Target, hydrogenase maturation factor HypA from Actinomycetes: MHELSLCRSIAGIATRAAGGRRVERVQLDVGHLRQVVPETLVYCWGVVCEQTPQLAGSRLDVTSIPAVLDCRRCGAETTLTGLPIIVCSACGTNDVAVRSGEEFLVRSMDVATTEGYDRDG

Starting binder, a 93-residue minibinder: NTRRIRIYRTEALSADGAPVTVYVAVEDGEPPRIVAVRPASEEFRRHRRYTARLRIDGRPATVELVRDGDFADVTRRAEGLAPQRSRHPITAQ

The site comprised a target strand, L105 to A112, and a neighboring helix bearing I13, R16 and A17. The binder's first strand paired with that strand, with backbone hydrogen bonds from binder R3, I5 and I7 to target V111, M109 and R107. Binder R4 and E27 formed salt bridges with target D110 and R21, respectively. All structures and outcomes here were computed, not measured.

In round 1, with V74->L/P83->L, predicted association deteriorated sharply. Binder P83 had rested against target E102, whereas leucine found no stable partner and the pose shifted. Position 74, in the sixth strand, made no lasting contact either way. Losing the rigid loop proline may have mattered, but it was not tested alone.

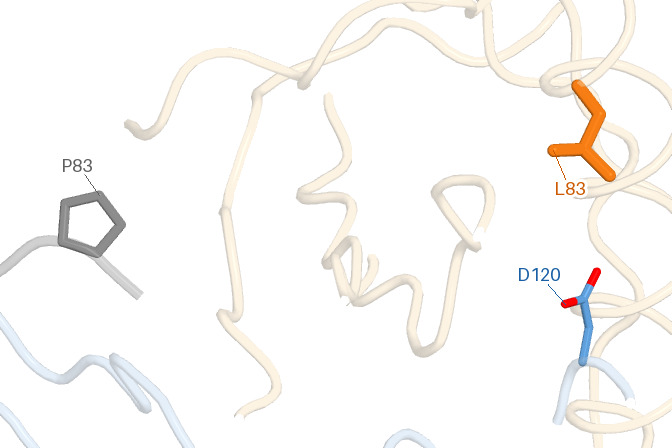
P83->L near target D120, with the old binder overlaid on the new pose (old side chain gray, new orange, target blue). Here and below, any dashes link polar atoms that lie close in one sampled model; the text goes by what most predictions agree on, which may be fewer bonds.

In round 2, owing to R53->S/P89->R, the modelled complex strengthened. Neither position, in the fourth and seventh strands, held the target before or after, so the effect was probably indirect. The pose shifted: binder R9 settled against target L105, and binder H88 hydrogen-bonded to target R16 as binder F71 left it. This design became the incumbent.

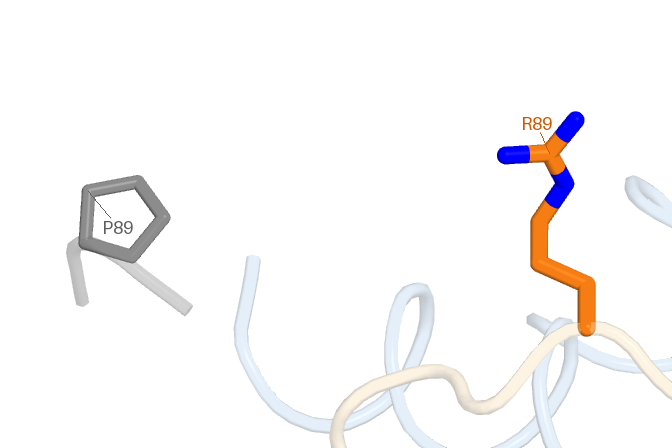
P89->R, with the old binder overlaid on the new pose and no target residue near enough to draw.

In round 3, the complex bearing T2->N/V35->S was predicted to be much looser than the incumbent's. Binder N2 gained a hydrogen bond to target E24, but serine gave up valine's third-strand packing against target R16 and A17. Binder I5 and R33 also lost hold of A17. A small polar side chain may have covered this part of the helix poorly.

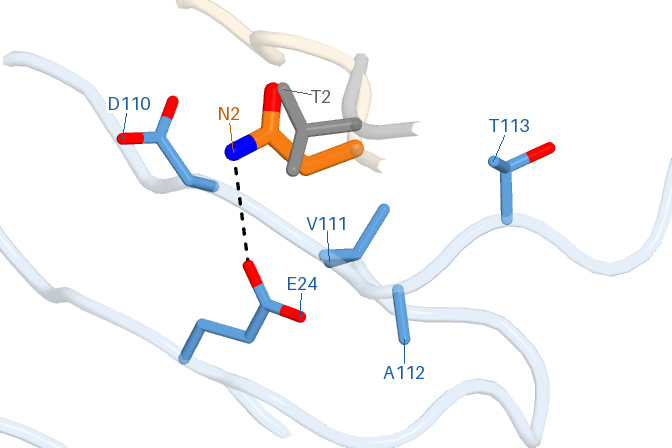
T2->N with target E24 and D110 to T113.

In round 4, R3->K/Q93->F was expected to lower affinity. Lysine kept the backbone bond to target V111 and no longer approached the like-charged target R21, but lost arginine's packing against target T113. The terminal phenylalanine, like glutamine, only grazed the target. The lost packing was a plausible cost.

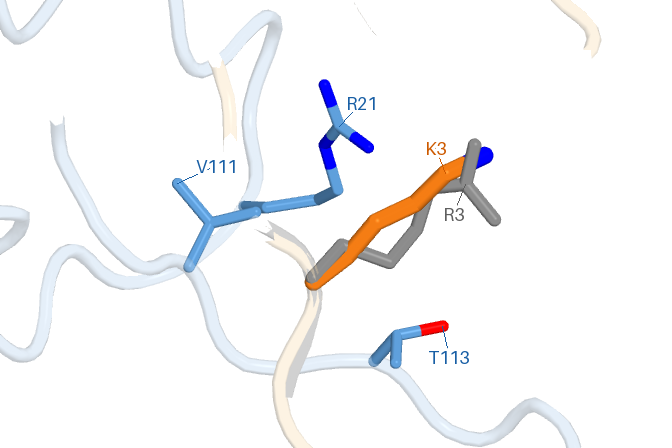
R3->K with target R21, V111 and T113.

In round 5, the I5->W/E27->W variant's predicted affinity was far lower than the incumbent's. The complex could not be modelled with confidence. Binder I5 had nestled among target A17, M109 and V111, while binder E27, in the second strand, had paired with target R21. Tryptophan was probably too bulky for the first role and lacked the charge for the second.

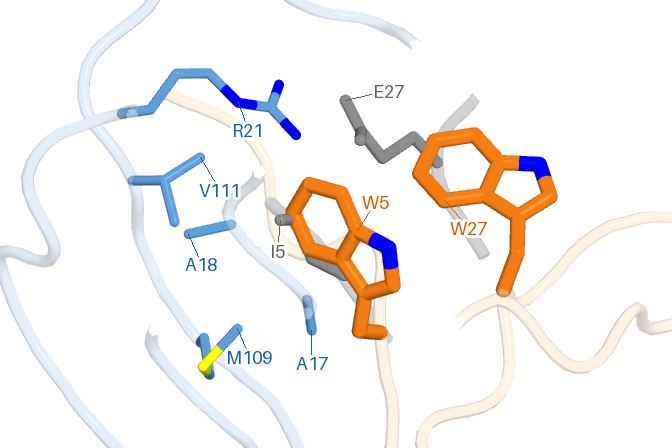
I5->W/E27->W with target A17, A18, R21, M109 and V111.

In round 6, computed scoring placed R6->F/R87->N far below the incumbent. Phenylalanine lay against target S108, which arginine had only brushed. Asparagine lost the faint seventh-strand contact with target R16, and neighboring binder H88 lost its hydrogen bond to R16. The added packing evidently did not compensate.

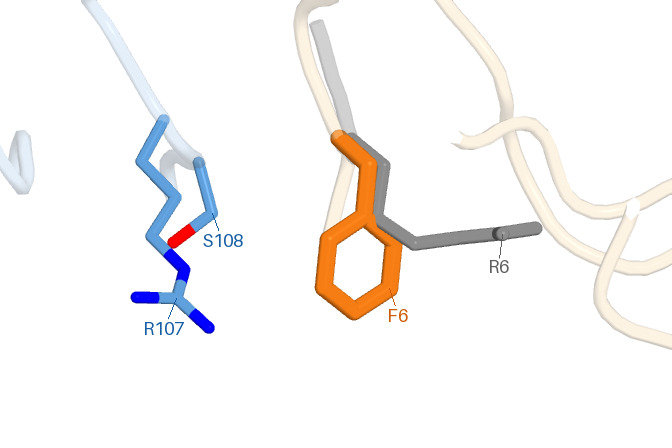
R6->F with target R107 and S108.

In round 7, with N1->L/R38->N, predicted association deteriorated. Leucine kept a backbone bond to target T113 and added packing against T113 and G116. In the third strand, asparagine lost arginine's light contact with target S9 and I13. Binder Y23 also left target I13, and binder R9 left target L105, suggesting a poorer fit on that side.

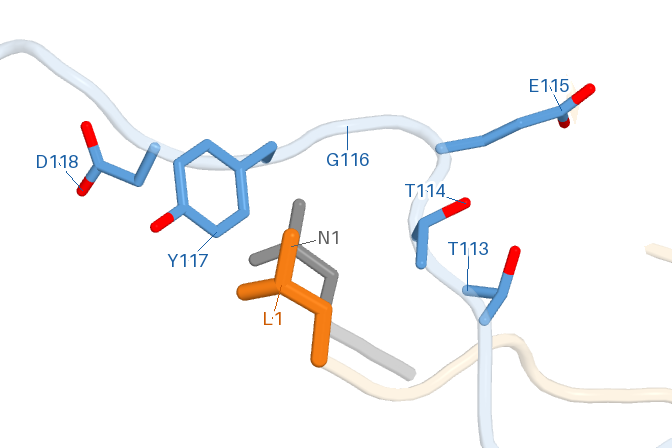
N1->L with target T113 to D118.

In round 8, owing to I7->M/A25->I, the modelled complex weakened greatly. Methionine kept the backbone bond to target R107 and the contact with V106, but moved its other packing from R107 to M109. In the second strand, isoleucine pressed against target A17, which alanine had just skimmed. Binder I5 lost A17, perhaps crowded out, and binder H88 lost its bond to target R16.

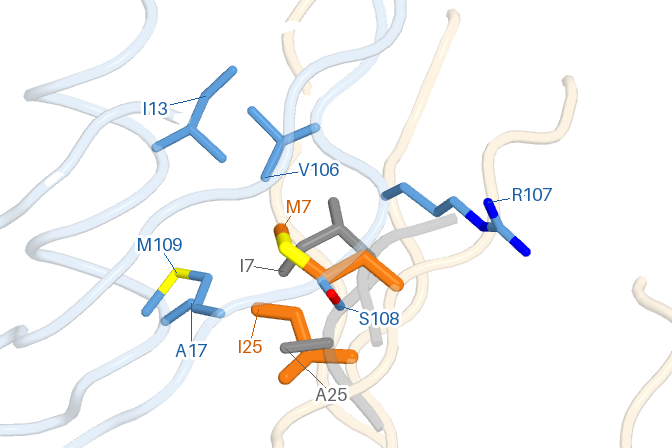
I7->M/A25->I with target I13, A17 and V106 to M109.

In round 9, the complex bearing R6->K/R87->K was predicted to be much looser than the incumbent's. Both substitutions preserved charge. Binder K6 skimmed target R107 and S108 as arginine had, while binder K87 lost touch with target R16. As in round 6, binder H88's bond to R16 disappeared, although such small changes hardly explained so large a drop.

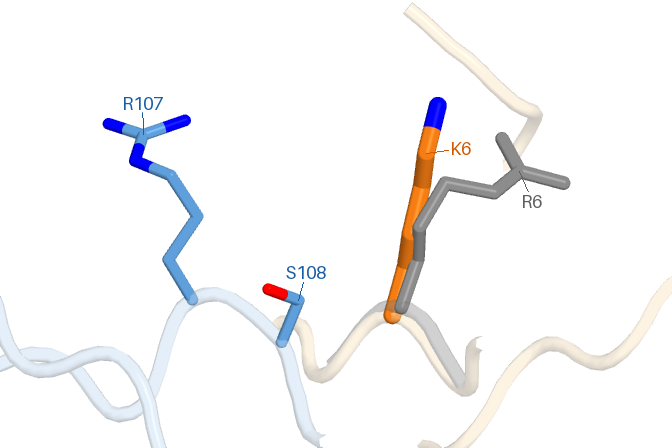
R6->K with target R107 and S108.

In round 10, R9->P/I34->V was expected to raise affinity. Proline kept the first strand's contact with target L105, and position 34 stayed clear of the target. Binder Y23 moved from target I13 to L105, while binder A36 and R38 settled against target A17 and I13, respectively. Binder R3 drew away from target R21, and binder R33 lost its bond to A17. Proline may have suited the nonpolar leucine better than arginine did, but neither substitution was isolated. Both were carried into the new incumbent.

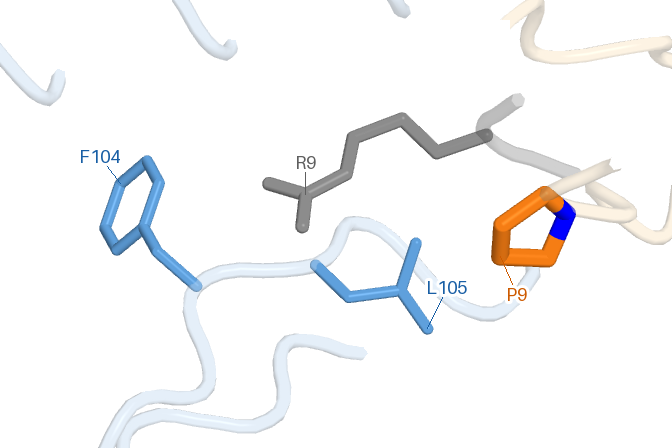
R9->P with target F104 and L105.

In round 11, the T10->V/E30->D variant's predicted affinity was about the same as the incumbent's. Neither the first-strand position nor the loop position engaged the target before or after, consistent with their tolerance. The incumbent was retained.

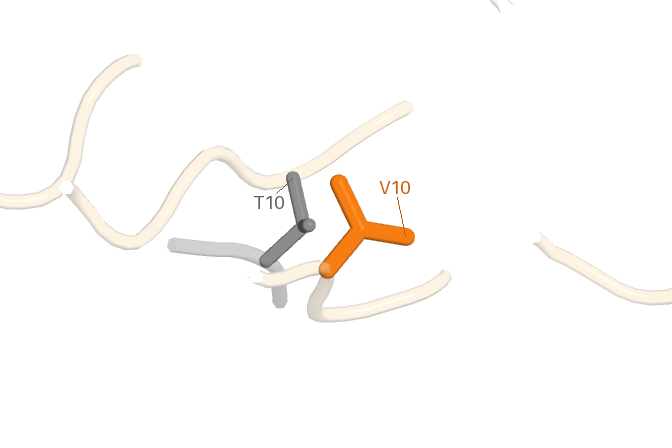
T10->V, with no target residue near enough to draw.

In round 12, computed scoring placed R4->I/I5->K below the incumbent. The binder adopted a different pose. Isoleucine lay against target E24, D110 and A112, without arginine's salt bridge to D110. Lysine abandoned the nonpolar patch to pair with target D118, and its backbone bonded to target V111 instead of M109. A charge at position 5 probably disfavored the original strand register.

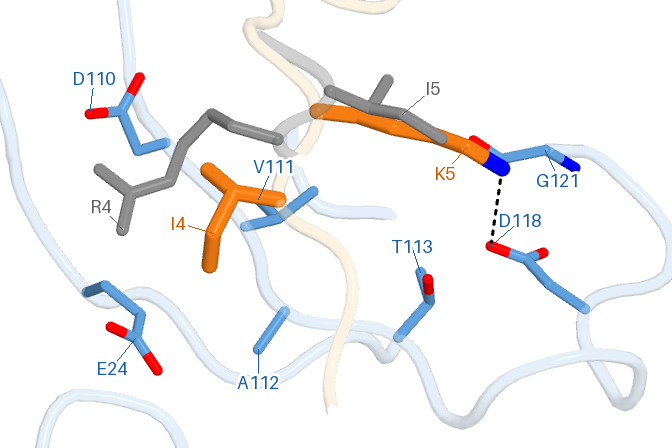
R4->I/I5->K, with the old binder overlaid on the new pose, near target E24, D110 to T113, D118 and G121.

In round 13, with I5->V/D73->E, predicted association deteriorated sharply. Valine, one carbon shorter, still met target M109 and V111 but no longer reached A17. Binder A36 and R38 also lost their packing on the target helix. Position 73 had no lasting contact either way, which pointed to an underfilled patch at position 5 without proving it.

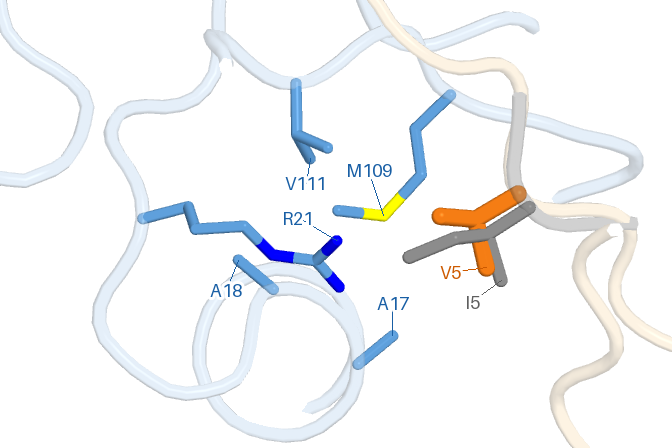
I5->V with target A17, A18, R21, M109 and V111.

In round 14, owing to T2->A/A25->K, the modelled complex weakened greatly. Alanine lay against target D110, one of several residues threonine had brushed. Lysine hydrogen-bonded to the backbone of target A17 but brought positive charge near target R21, and binder A36 lost A17. Together with round 8, this suggested little room at position 25, though both substitutions at position 2 also accompanied large drops.

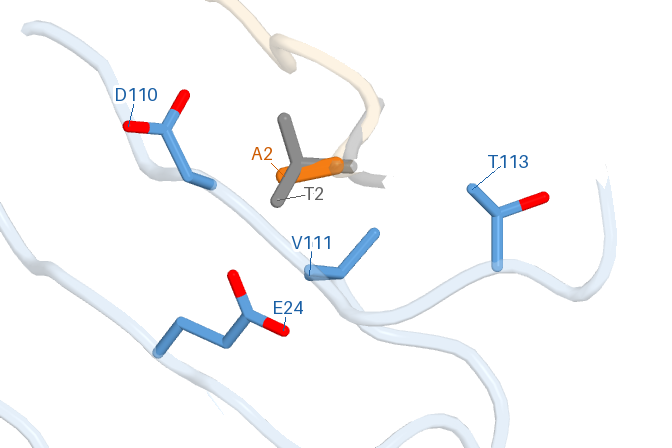
T2->A with target E24, D110, V111 and T113.

In round 15, the complex bearing R4->Q/R6->I was predicted to be much looser than the incumbent's. Neutral glutamine avoided the like charge of target R25 but forfeited the salt bridge to D110 and the packing against S108. Isoleucine only skimmed target R107 and S108, like arginine. Binder A36 and R38 again lost their helix packing. The missing salt bridge was a likely contributor.

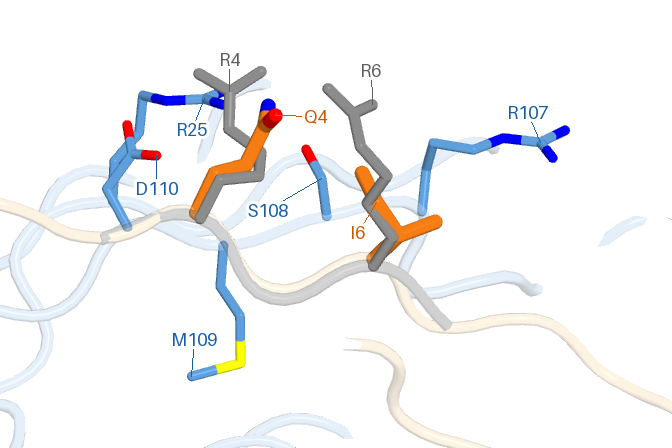
R4->Q/R6->I with target R25 and R107 to D110.

In round 16, N1->Q/V35->T was expected to leave affinity essentially intact. Glutamine preserved the backbone bonds to target T113. Threonine hydrogen-bonded to the backbone of target A17, which valine by then touched only lightly. Unlike serine in round 3, threonine retained valine's branched shape, which may explain the tolerance. The incumbent stayed.

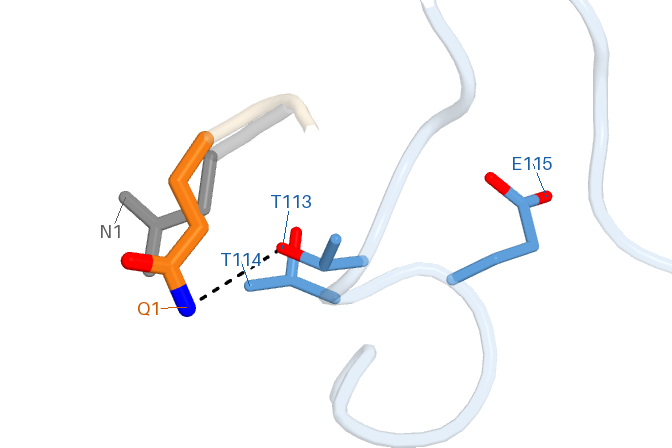
N1->Q with target T113, T114 and E115.

In round 17, the R3->I/R38->W variant's predicted affinity was far lower than the incumbent's. Isoleucine kept the backbone bond to target V111 and added contact with T113. Tryptophan spread over target S9, I13 and F104, where arginine had rested on I13 alone. Binder I5 and A36 both lost target A17, so the large ring may have displaced the binder along the helix.

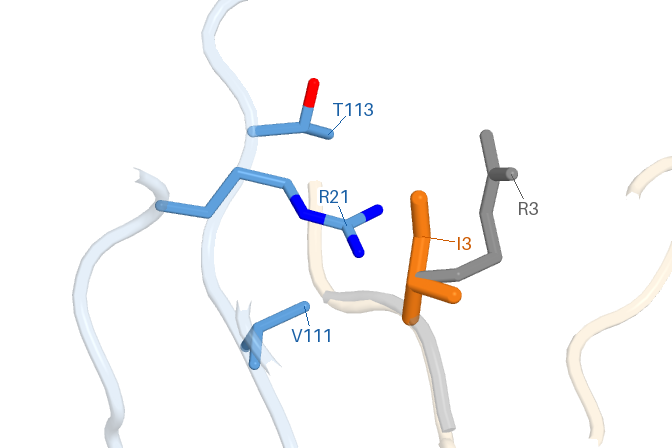
R3->I with target R21, V111 and T113.

The best design overall came from round 10 and carried R9->P/I34->V/R53->S/P89->R. It ranked far above the start in predicted binding, with a confidently modelled interface.

Final binder: NTRRIRIYPTEALSADGAPVTVYVAVEDGEPPRVVAVRPASEEFRRHRRYTASLRIDGRPATVELVRDGDFADVTRRAEGLAPQRSRHRITAQ

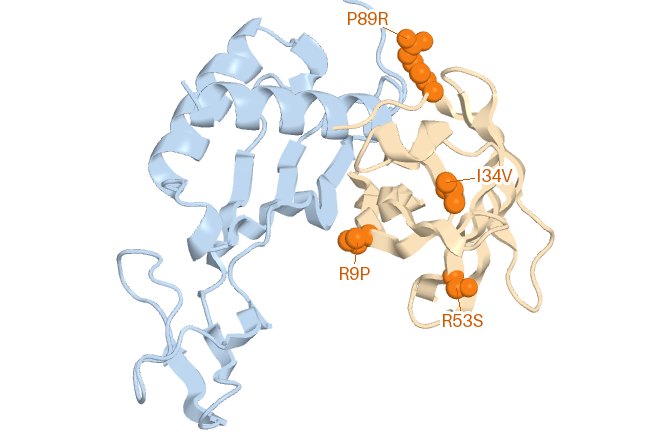
The whole final complex, with the target pale blue, the binder pale orange and side chains that differ from the start as orange spheres.

Taken together, the predictions favored a binder strand paired through positions 1, 3, 5 and 7 with the backbone of target T113, V111, M109 and R107. They favored isoleucine at binder position 5 to span target A17, M109 and V111, and at position 7 against target V106. Binder R4 and E27 supplied complementary charges for target D110 and R21. Binder P9 and Y23 covered target L105, while the small binder A36 and the long R38 met target A17 and I13.

The predictions disfavored a larger, smaller or charged residue at binder position 5, anything bulkier than alanine among those tried at 25, and the tested replacements of T2 or the arginines at 3, 4, 6, 38 and 87. Because substitutions always came in pairs, these preferences remained inferences. New local contacts were a poor guide when existing ones, especially with target A17, were lost.